# Side-chain edits in a minibinder against a phage tail assembly chaperone

A binder for this site has to cover exposed aromatic and aliphatic side chains while accommodating the charged groups scattered among them. The target is a phage tail assembly chaperone protein from Hyphomicrobiales, possibly a single domain of it, and the binder is a helical protein of 63 residues. All structures and binding effects described here come from computed models of the interface, and none was measured.

Target sequence: MKTYAKFDDGHPDGFWREDLFPVRPDGARHPDIPADAVEITEAQWRDFVDHPGRRIWQDGAVVAYDPPPPPLTESDYSRAVQAHLDAKARERRYDSIQAAVTYRGDPNAQFAAEAEALIAWRSAVWTYATAQLAAVEAGEREQPTVEAFLAELPVFEWPD

Starting binder: MDREWVRRNADELERFLEELRERGDEELYLILRANFRLYAERGDREKILYQAAKYMEHLRRRR

Predicted structure:
């Protein structure tokens, strides 16, 4: 049973089995199989399917490939910022910063003071984060790591 | 090949792949799933639908 594979810069770009795409009566390859597809063995296609994204075709052989990490997106930074805000609130046993700010104006003076401080801090954090991410997008600053970006955020101190 | 038909029936194509596995046609299931995954990872939904339709067409003739 022949199997054909097409590659794009060594990366798999499709597999075709001959039993579904039989040789034409004149001996030509089935027209639905790309003309630049190569015949590969069962061991080779199994290696590709068992290690998705971790194998490429190079010089007639299947070789290991270690893909680069995906690029960071604005959404990755935003999620990290949100997690940072929530972690701070959890220090005083609030479920999240969103829960903590609901104590604004609470009859318990400590809860109300903590909520007001968190509200101000959340605003400062997002004001800074959105401005800096816009600057990265505009090419006005070099893209930081997530860790470095979190270290730049306004520091929060609990009111006592 | 009817690309519009394939788009309308994307969920049925996934169920068909599962039926192949249940019938013990494992090699074909693995190859078709690999093709589906390749184009999904690249965000190339049109190639997924096109290639799935080509395999479905050939499988129907085989049945």
């Amino acid at each position: 049973m022949k199997t054909y594979a097409k590659f794009d810069d060594g990366h798999p770009d499709g597999f075709w089995r001959e039993d579904l795409f039989p040789v034409r009566p004149d001996g030509a390859r089935h027209p639905d199989i790309p003309a630049d597809a190569v015949e590969i063995t069962e061991a080779q296609w199994r290696d590709f399917v068992d290690h998705p994204g971790r194998r490429i075709w190079q010089d007639g052989a299947v070789v290991a490939y270690d893909p680069p990490p995906p690029p960071l997106t604005e959404s990755d930074y935003s999620r990290a910022v949100q997690a940072h805000l929530d972690a701070k609130a959890r220090e005083r046993r609030y479920d999240s910063i969103q829960a903590a700010v609901t104590y604004r104006g609470d009859p318990n003076a400590q809860f109300a003071a903590e909520a007001e401080a968190l509200i101000a801090w959340r605003s400062a954090v997002w004001t800074y984060a959105t401005a800096q991410l816009a600057a990265v997008e505009a090419g006005e600053r070099e893209q930081p790591t997530v860790e470095a970006f979190l270290a730049e955020l306004p520091v929060f101190e609990w009111p006592d | 090949m009817d690309r519009e038909w394939v788009r309308r029936n994307a969920d049925e194509l996934e169920r068909f792949l599962e039926e192949l596995r249940e019938r013990g046609d494992e090699e074909l299931y693995l190859i078709l799933r690999a093709n589906f995954r390749l184009y999904a990872e690249r965000g190339d939904r049109e190639k997924i639908l096109y290639q799935a339709a080509k395999y479905m067409e050939h499988l129907r003739r085989r049945r």

The binder meets the target through its second and third helices. Edited positions always belong to the binder, and each mutant is made from and compared with the best design so far, initially the starting binder.

## L to R at position 28

Binder L28, in helix 2, rests against target L20. The R mutant is a poorer predicted binder. R28 still touches L20 and forms a salt bridge with target D19, but binder N35 stops packing against target F15. An exposed ion pair may not make up for a less snug nonpolar fit.

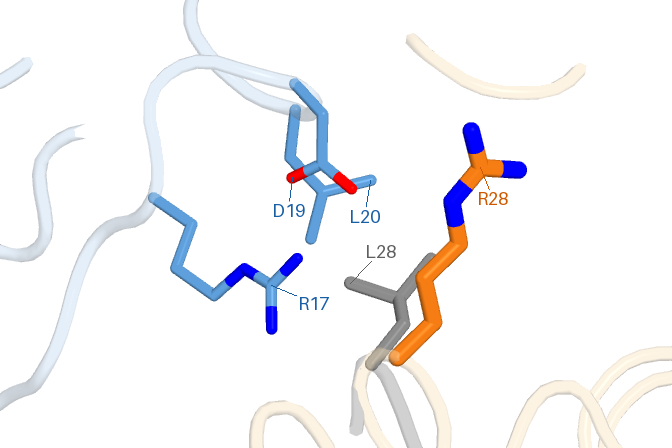
L to R at position 28 near target R17, D19 and L20, with the old side chain gray, the new one orange and target residues blue. Each close-up shows one of several predicted models, with close polar atoms joined by dashes; the description keeps to bonds found in a majority of the models.

## K to E at position 47

In helix 3, binder K47 forms a salt bridge with target D13. The predicted effect of E is strongly negative, and the mutant has no reliable binding pose. Reversing the charge probably turns attraction to D13 into repulsion.

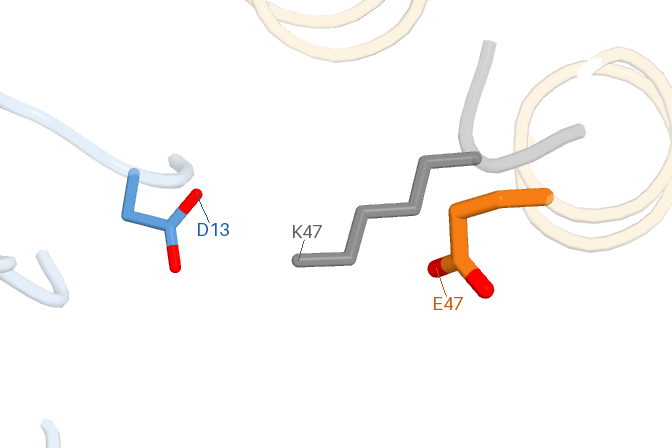
K to E at position 47, with target D13.

## K to Y at position 54

Binder K54, also in helix 3, pairs with target D32. Substituting Y gives a much poorer predicted binder. The ring lies against target F21 and H30 and hydrogen bonds to H30, but the salt bridge is gone. The positive charge seems to be worth more than these new contacts.

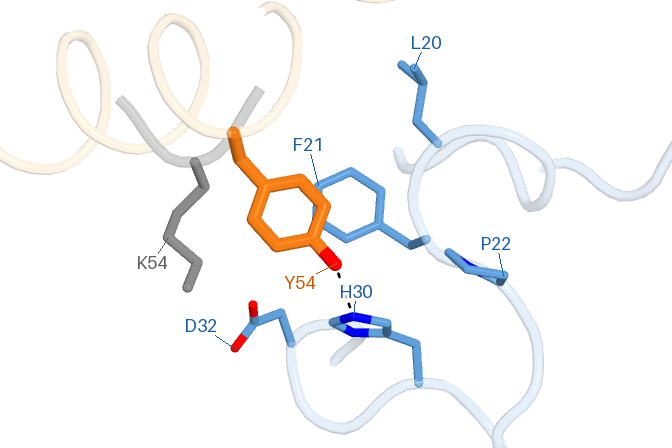
K to Y at position 54, with target F21, H30 and D32.

## N to H at position 35

From helix 2, binder N35 packs against target F15 and hydrogen bonds to its backbone. With H, the predicted effect is large and negative, and no dependable pose emerges. The bulkier ring probably cannot reproduce the amide's geometry against the target strand.

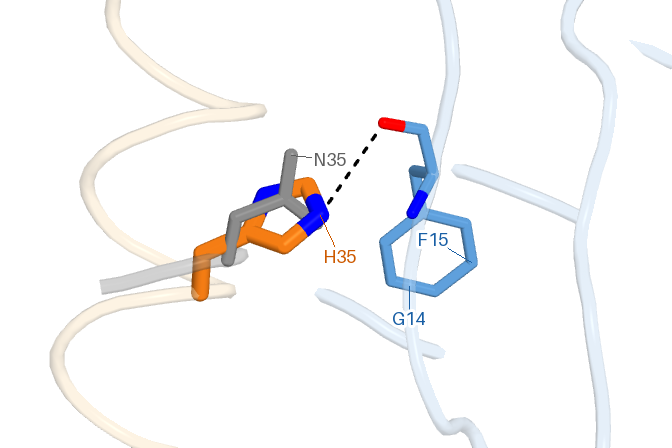
N to H at position 35, with target G14 and F15.

## E to D at position 27

Binder E27, early in helix 2, forms salt bridges with target R17 and R46 and packs on target W45, with the like charge of target E42 nearby. The D mutant is a better predicted binder and becomes the best design so far.

D27 gives up the R17 bridge but keeps R46 and W45, and remains near E42. Elsewhere, binder Y50 gains contact with target F21. The shorter acid may hold the R46 pairing with less flexibility, although the contacts alone do not explain the gain.

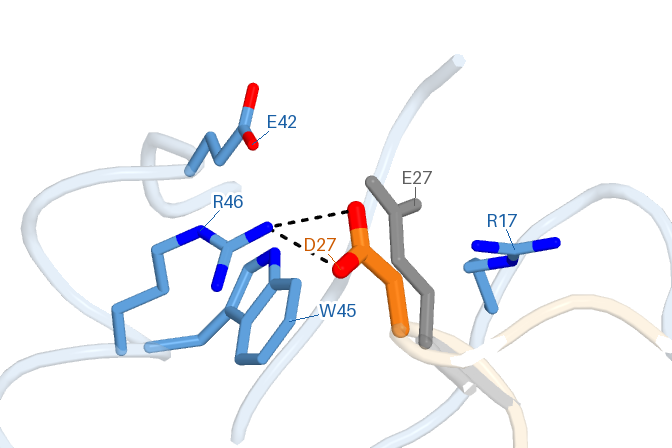
E to D at position 27, with target R17, E42, W45 and R46.

## D to F at position 27

The newly adopted binder D27 sits against target W45 and pairs with target R46, close to target E42. Replacing it with F has a strongly negative predicted effect and leaves the pose uncertain. F cannot pair with R46, and its ring may crowd a space suited to a small acid.

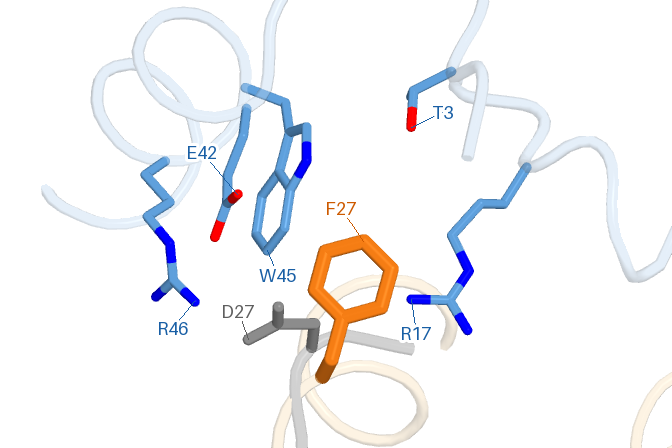
D to F at position 27, laid onto the earlier design's pose, with target R17, E42, W45 and R46.

## D to E at position 25, L to Y at position 38, R to I at position 61

Binder D25, in a loop, pairs with target R17 near the like-charged target D19. Binder L38 in helix 2 packs on target P12 and D13, while binder R61 in helix 3 only grazes D19. Together, the edits make a much poorer predicted binder.

Neither E25 nor I61 keeps a steady contact, and Y38 lies on target P12 and F15. Binder R37 gains target P52 and binder Y55 gains target L20 and F21, while binder Y50 loses F21 and binder H58 loses D19. The missing R17 bridge and the shifted packing may both contribute.

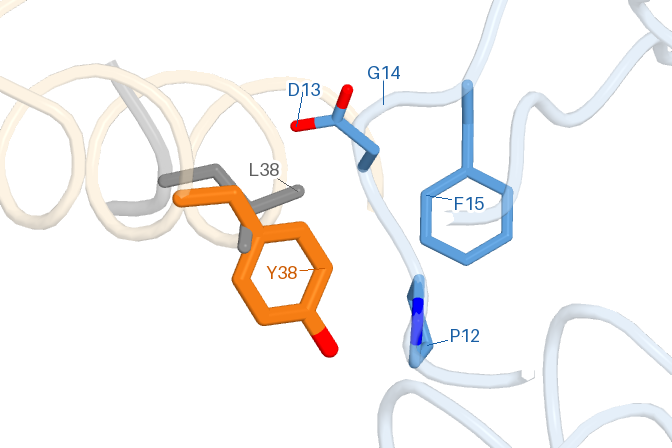
L to Y at position 38, with target P12, D13, G14 and F15.

## Y to E at position 29

Binder Y29, in helix 2, has no steady contact with the target. The predicted effect of E is negative. E29 makes no lasting contact either, and binder K54 loses its packing on target F21. The cause is unclear and presumably indirect.

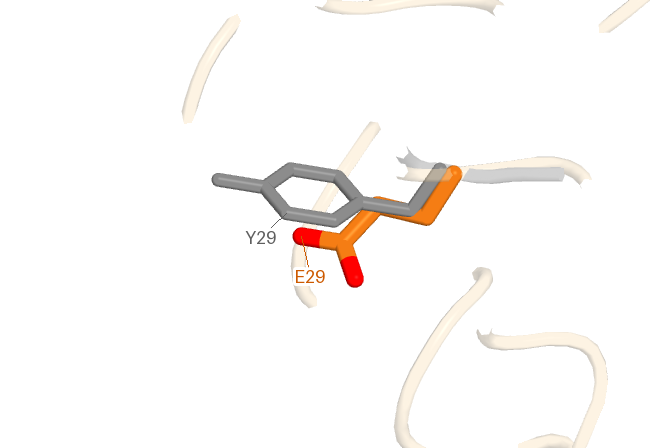
Y to E at position 29, with no target residue close enough to be drawn.

## L to V at position 30

Binder L30, in helix 2, lightly brushes target W45 and V49. The V mutant is a poorer predicted binder, even though V30 packs against both. The contacts do not account for this, but the lower helix propensity of a β-branched residue may play a part.

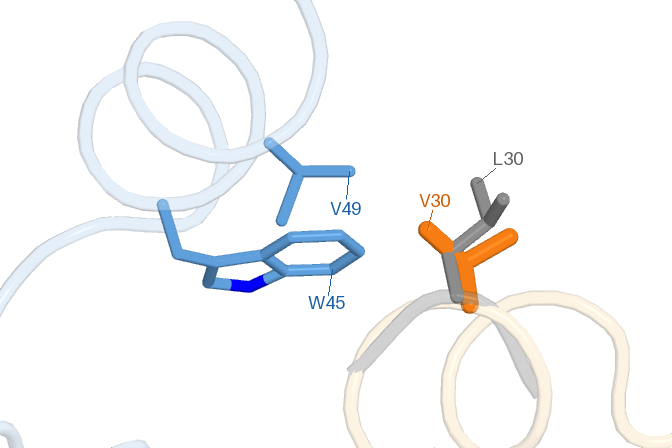
L to V at position 30, with target W45 and V49.

## I to G at position 31, N to F at position 35, R to K at position 42

These edits all fall in helix 2. Binder I31 packs on target F15, R17 and W45, binder N35 packs on F15 and bonds to its backbone, and binder R42 pairs with target D13. The combined predicted effect is strongly negative, with no trustworthy pose.

G removes a central nonpolar side chain and tends to loosen helices, F cannot make the backbone hydrogen bond, and K keeps the charge but changes its geometry. Their separate effects are unresolved.

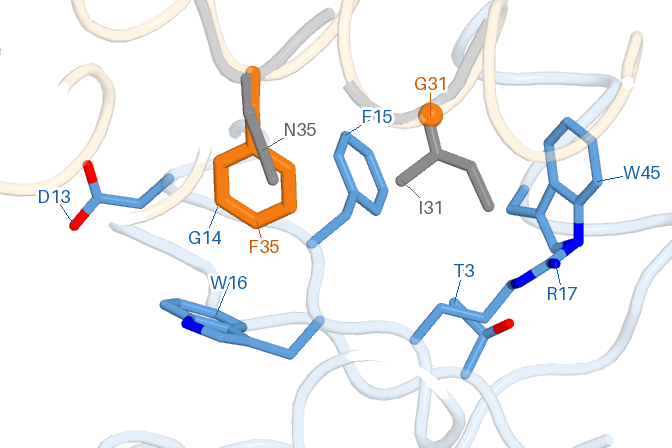
N to F at position 35 and I to G at position 31, laid onto the earlier design's pose, with target F15, R17 and W45.

## Q to F at position 51

In helix 3, binder Q51 makes only marginal contact with target W16 and F21. F yields a better predicted binder, and the edit is carried forward alongside D27.

F51 packs against both target rings. Binder Y39 and H58 also gain hydrogen bonds to the backbones of target D13 and D19, respectively. The aromatic side chain probably fills a nonpolar space that Q left loosely covered, helping its neighbors settle.

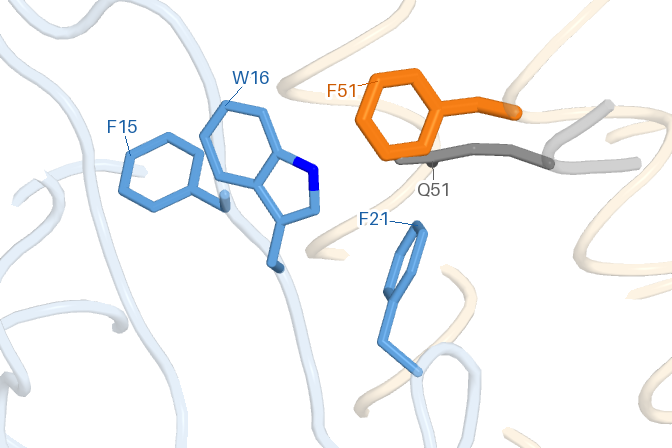
Q to F at position 51, with target F15, W16 and F21.

## L to Y at position 38, Y to A at position 50, K to N at position 54

Binder L38 rests on target P12 and D13. Binder Y50 and K54 both pack on target F21 and engage target D32, Y50 through a hydrogen bond and K54 through a salt bridge. This mutant is a far poorer predicted binder, and its placement is uncertain.

The shorter A50 and N54 likely leave F21 and D32 poorly engaged. Y38 appears in an earlier unfavorable combination too, but is not tested alone.

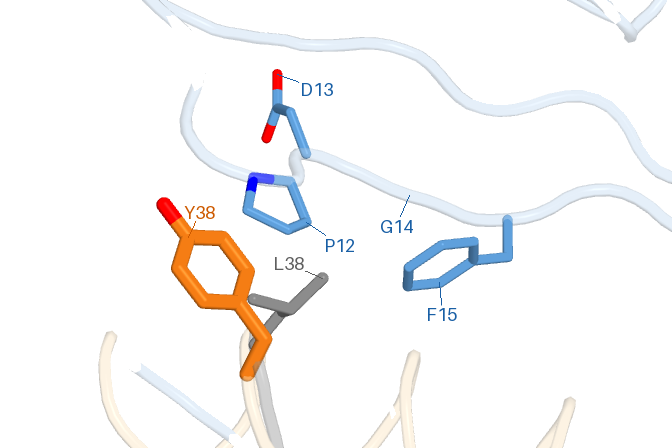
L to Y at position 38, laid onto the earlier design's pose, with target P12, D13, G14 and F15.

## L to E at position 28, R to W at position 42, K to L at position 54

Binder L28 touches target L20, binder R42 pairs with target D13, and binder K54 pairs with target D32 while packing on target F21. The predicted effect of the set is large and negative.

E28 sits near the like charge of target D19, W42 finds no steady partner, and L54 retains only F21. Binder Y50 stops packing on D32, and binder H58 loses its hold on D19. Removing positive charges and adding a negative one probably suits this acidic surface badly.

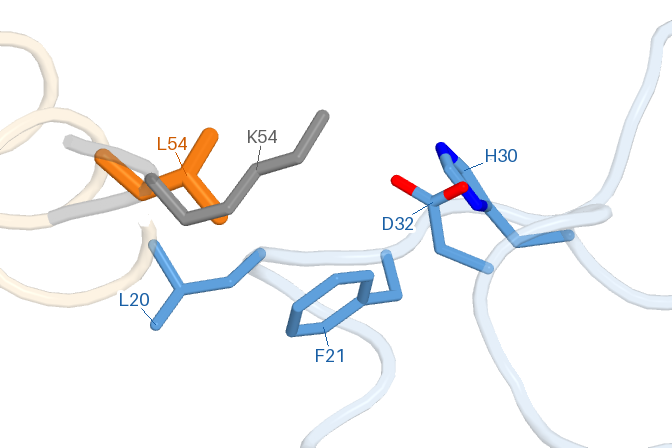
K to L at position 54, with target L20, F21, H30 and D32.

## A to D at position 34, Y to R at position 55, R to F at position 61

Binder A34, in helix 2, lies against target F15 and V49. In helix 3, binder Y55 skims target L20 and binder R61 hydrogen bonds to the backbone of target D19. The result is a much poorer predicted binder with no well-defined pose. Burying a carboxylate against F15 and V49 is a plausible cause, though the other edits may share responsibility.

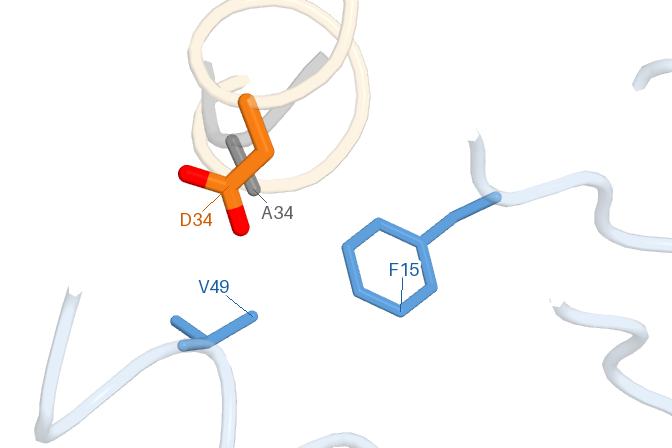
A to D at position 34, with target F15 and V49.

## A to L at position 34, A to M at position 52, M to R at position 56

Binder A34 touches target F15 and V49, whereas binder A52 and M56, in helix 3, have no steady target contact. The predicted effect is positive, and all three edits join the best design so far.

L34 keeps F15 and V49 and also reaches target F48, while M52 and R56 remain without steady partners. Binder L32 gains target L20, binder R37 gains target P52, and binder L38 trades target D13 for F15. Fuller nonpolar packing at position 34 is a likely contributor, but no mutant isolates it.

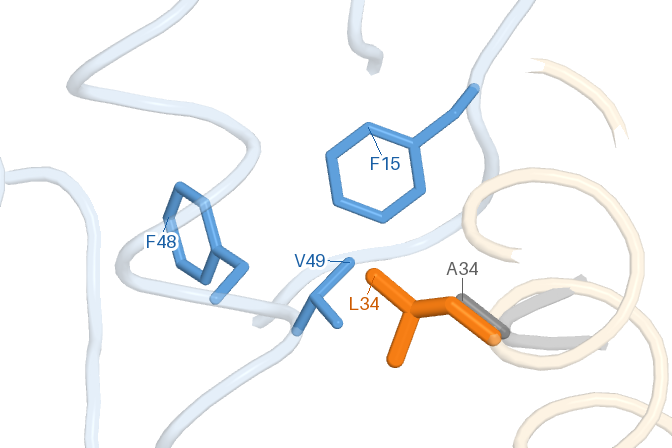
A to L at position 34, with target F15, F48 and V49.

## D to N at position 25, I to L at position 31, N to R at position 35

Binder D25 lies near the like-charged target D19. Binder I31 packs on target F15, R17 and W45, and binder N35 packs on F15 and bonds to its backbone. These edits give a far poorer predicted binder that lacks a convincing pose. A long R may fit badly where the compact N35 meets the strand, as H apparently does, but effects from N25 and L31 cannot be excluded.

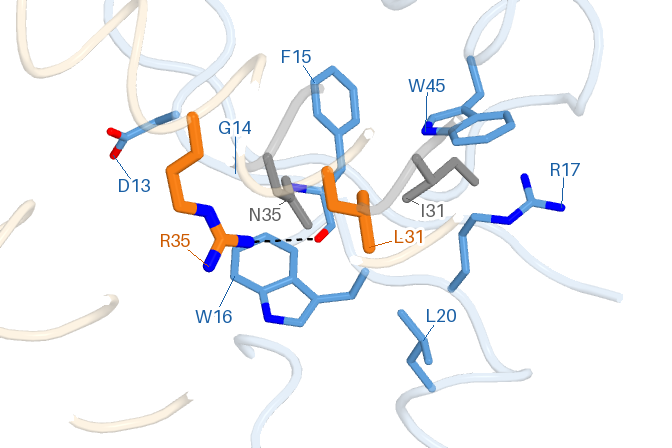
I to L at position 31 and N to R at position 35, with target F15, R17 and W45.

## Y to F at position 39

Binder Y39, in helix 2, hydrogen bonds to the backbone of target D13. The predicted effect of F is essentially neutral, and Y is retained. F39 loses the bond and packs on target G14, suggesting that the hydroxyl adds little or that the new packing offsets its loss.

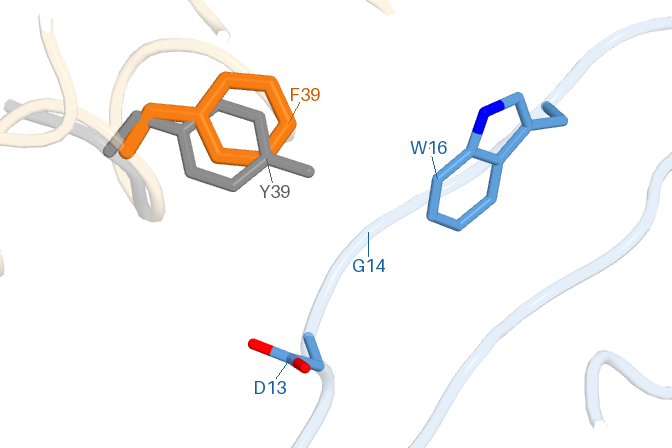
Y to F at position 39, with target D13, G14 and W16.

## The final design

The best design overall carries E to D at position 27, A to L at position 34, Q to F at position 51, A to M at position 52 and M to R at position 56. It is a far better predicted binder than the starting design, and its interface is modelled with confidence.

Final binder: MDREWVRRNADELERFLEELRERGDEDLYLILRLNFRLYAERGDREKILYFMAKYREHLRRRR

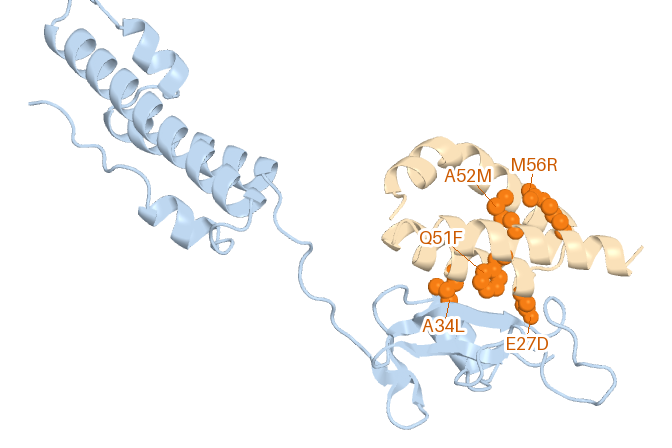
The whole final complex, with the target pale blue, the binder pale orange and side chains that differ from the start as orange spheres.

## What the target asks of a binder

The predictions favor nonpolar cover for the target's aromatic residues. Binder I31 and L34 lie on the patch formed by target F15, W45, F48 and V49, and an aromatic residue at binder position 51 meets target W16 and F21. L is preferred to R at binder position 28, beside target L20, and to V at position 30. Support for I31 and L34 comes only from their contacts and from combined edits.

Around that core, the predictions favor specific polar partners: a short acid at binder position 27 for target R46, N at position 35 for the backbone of target F15, and K at position 54 for target D32. Positive charge also appears to suit the region around target D13, which binder R42 pairs with in the final model and binder K47 in the starting one. Position 39 accepts either Y or F.

The predictions disfavor an acid at binder position 47, larger side chains at position 35, and aromatic replacements for the charges at positions 27 and 54. Less directly, they argue against acids at positions 28 and 34. Added contacts alone are a poor guide, especially when they cost a well-placed salt bridge.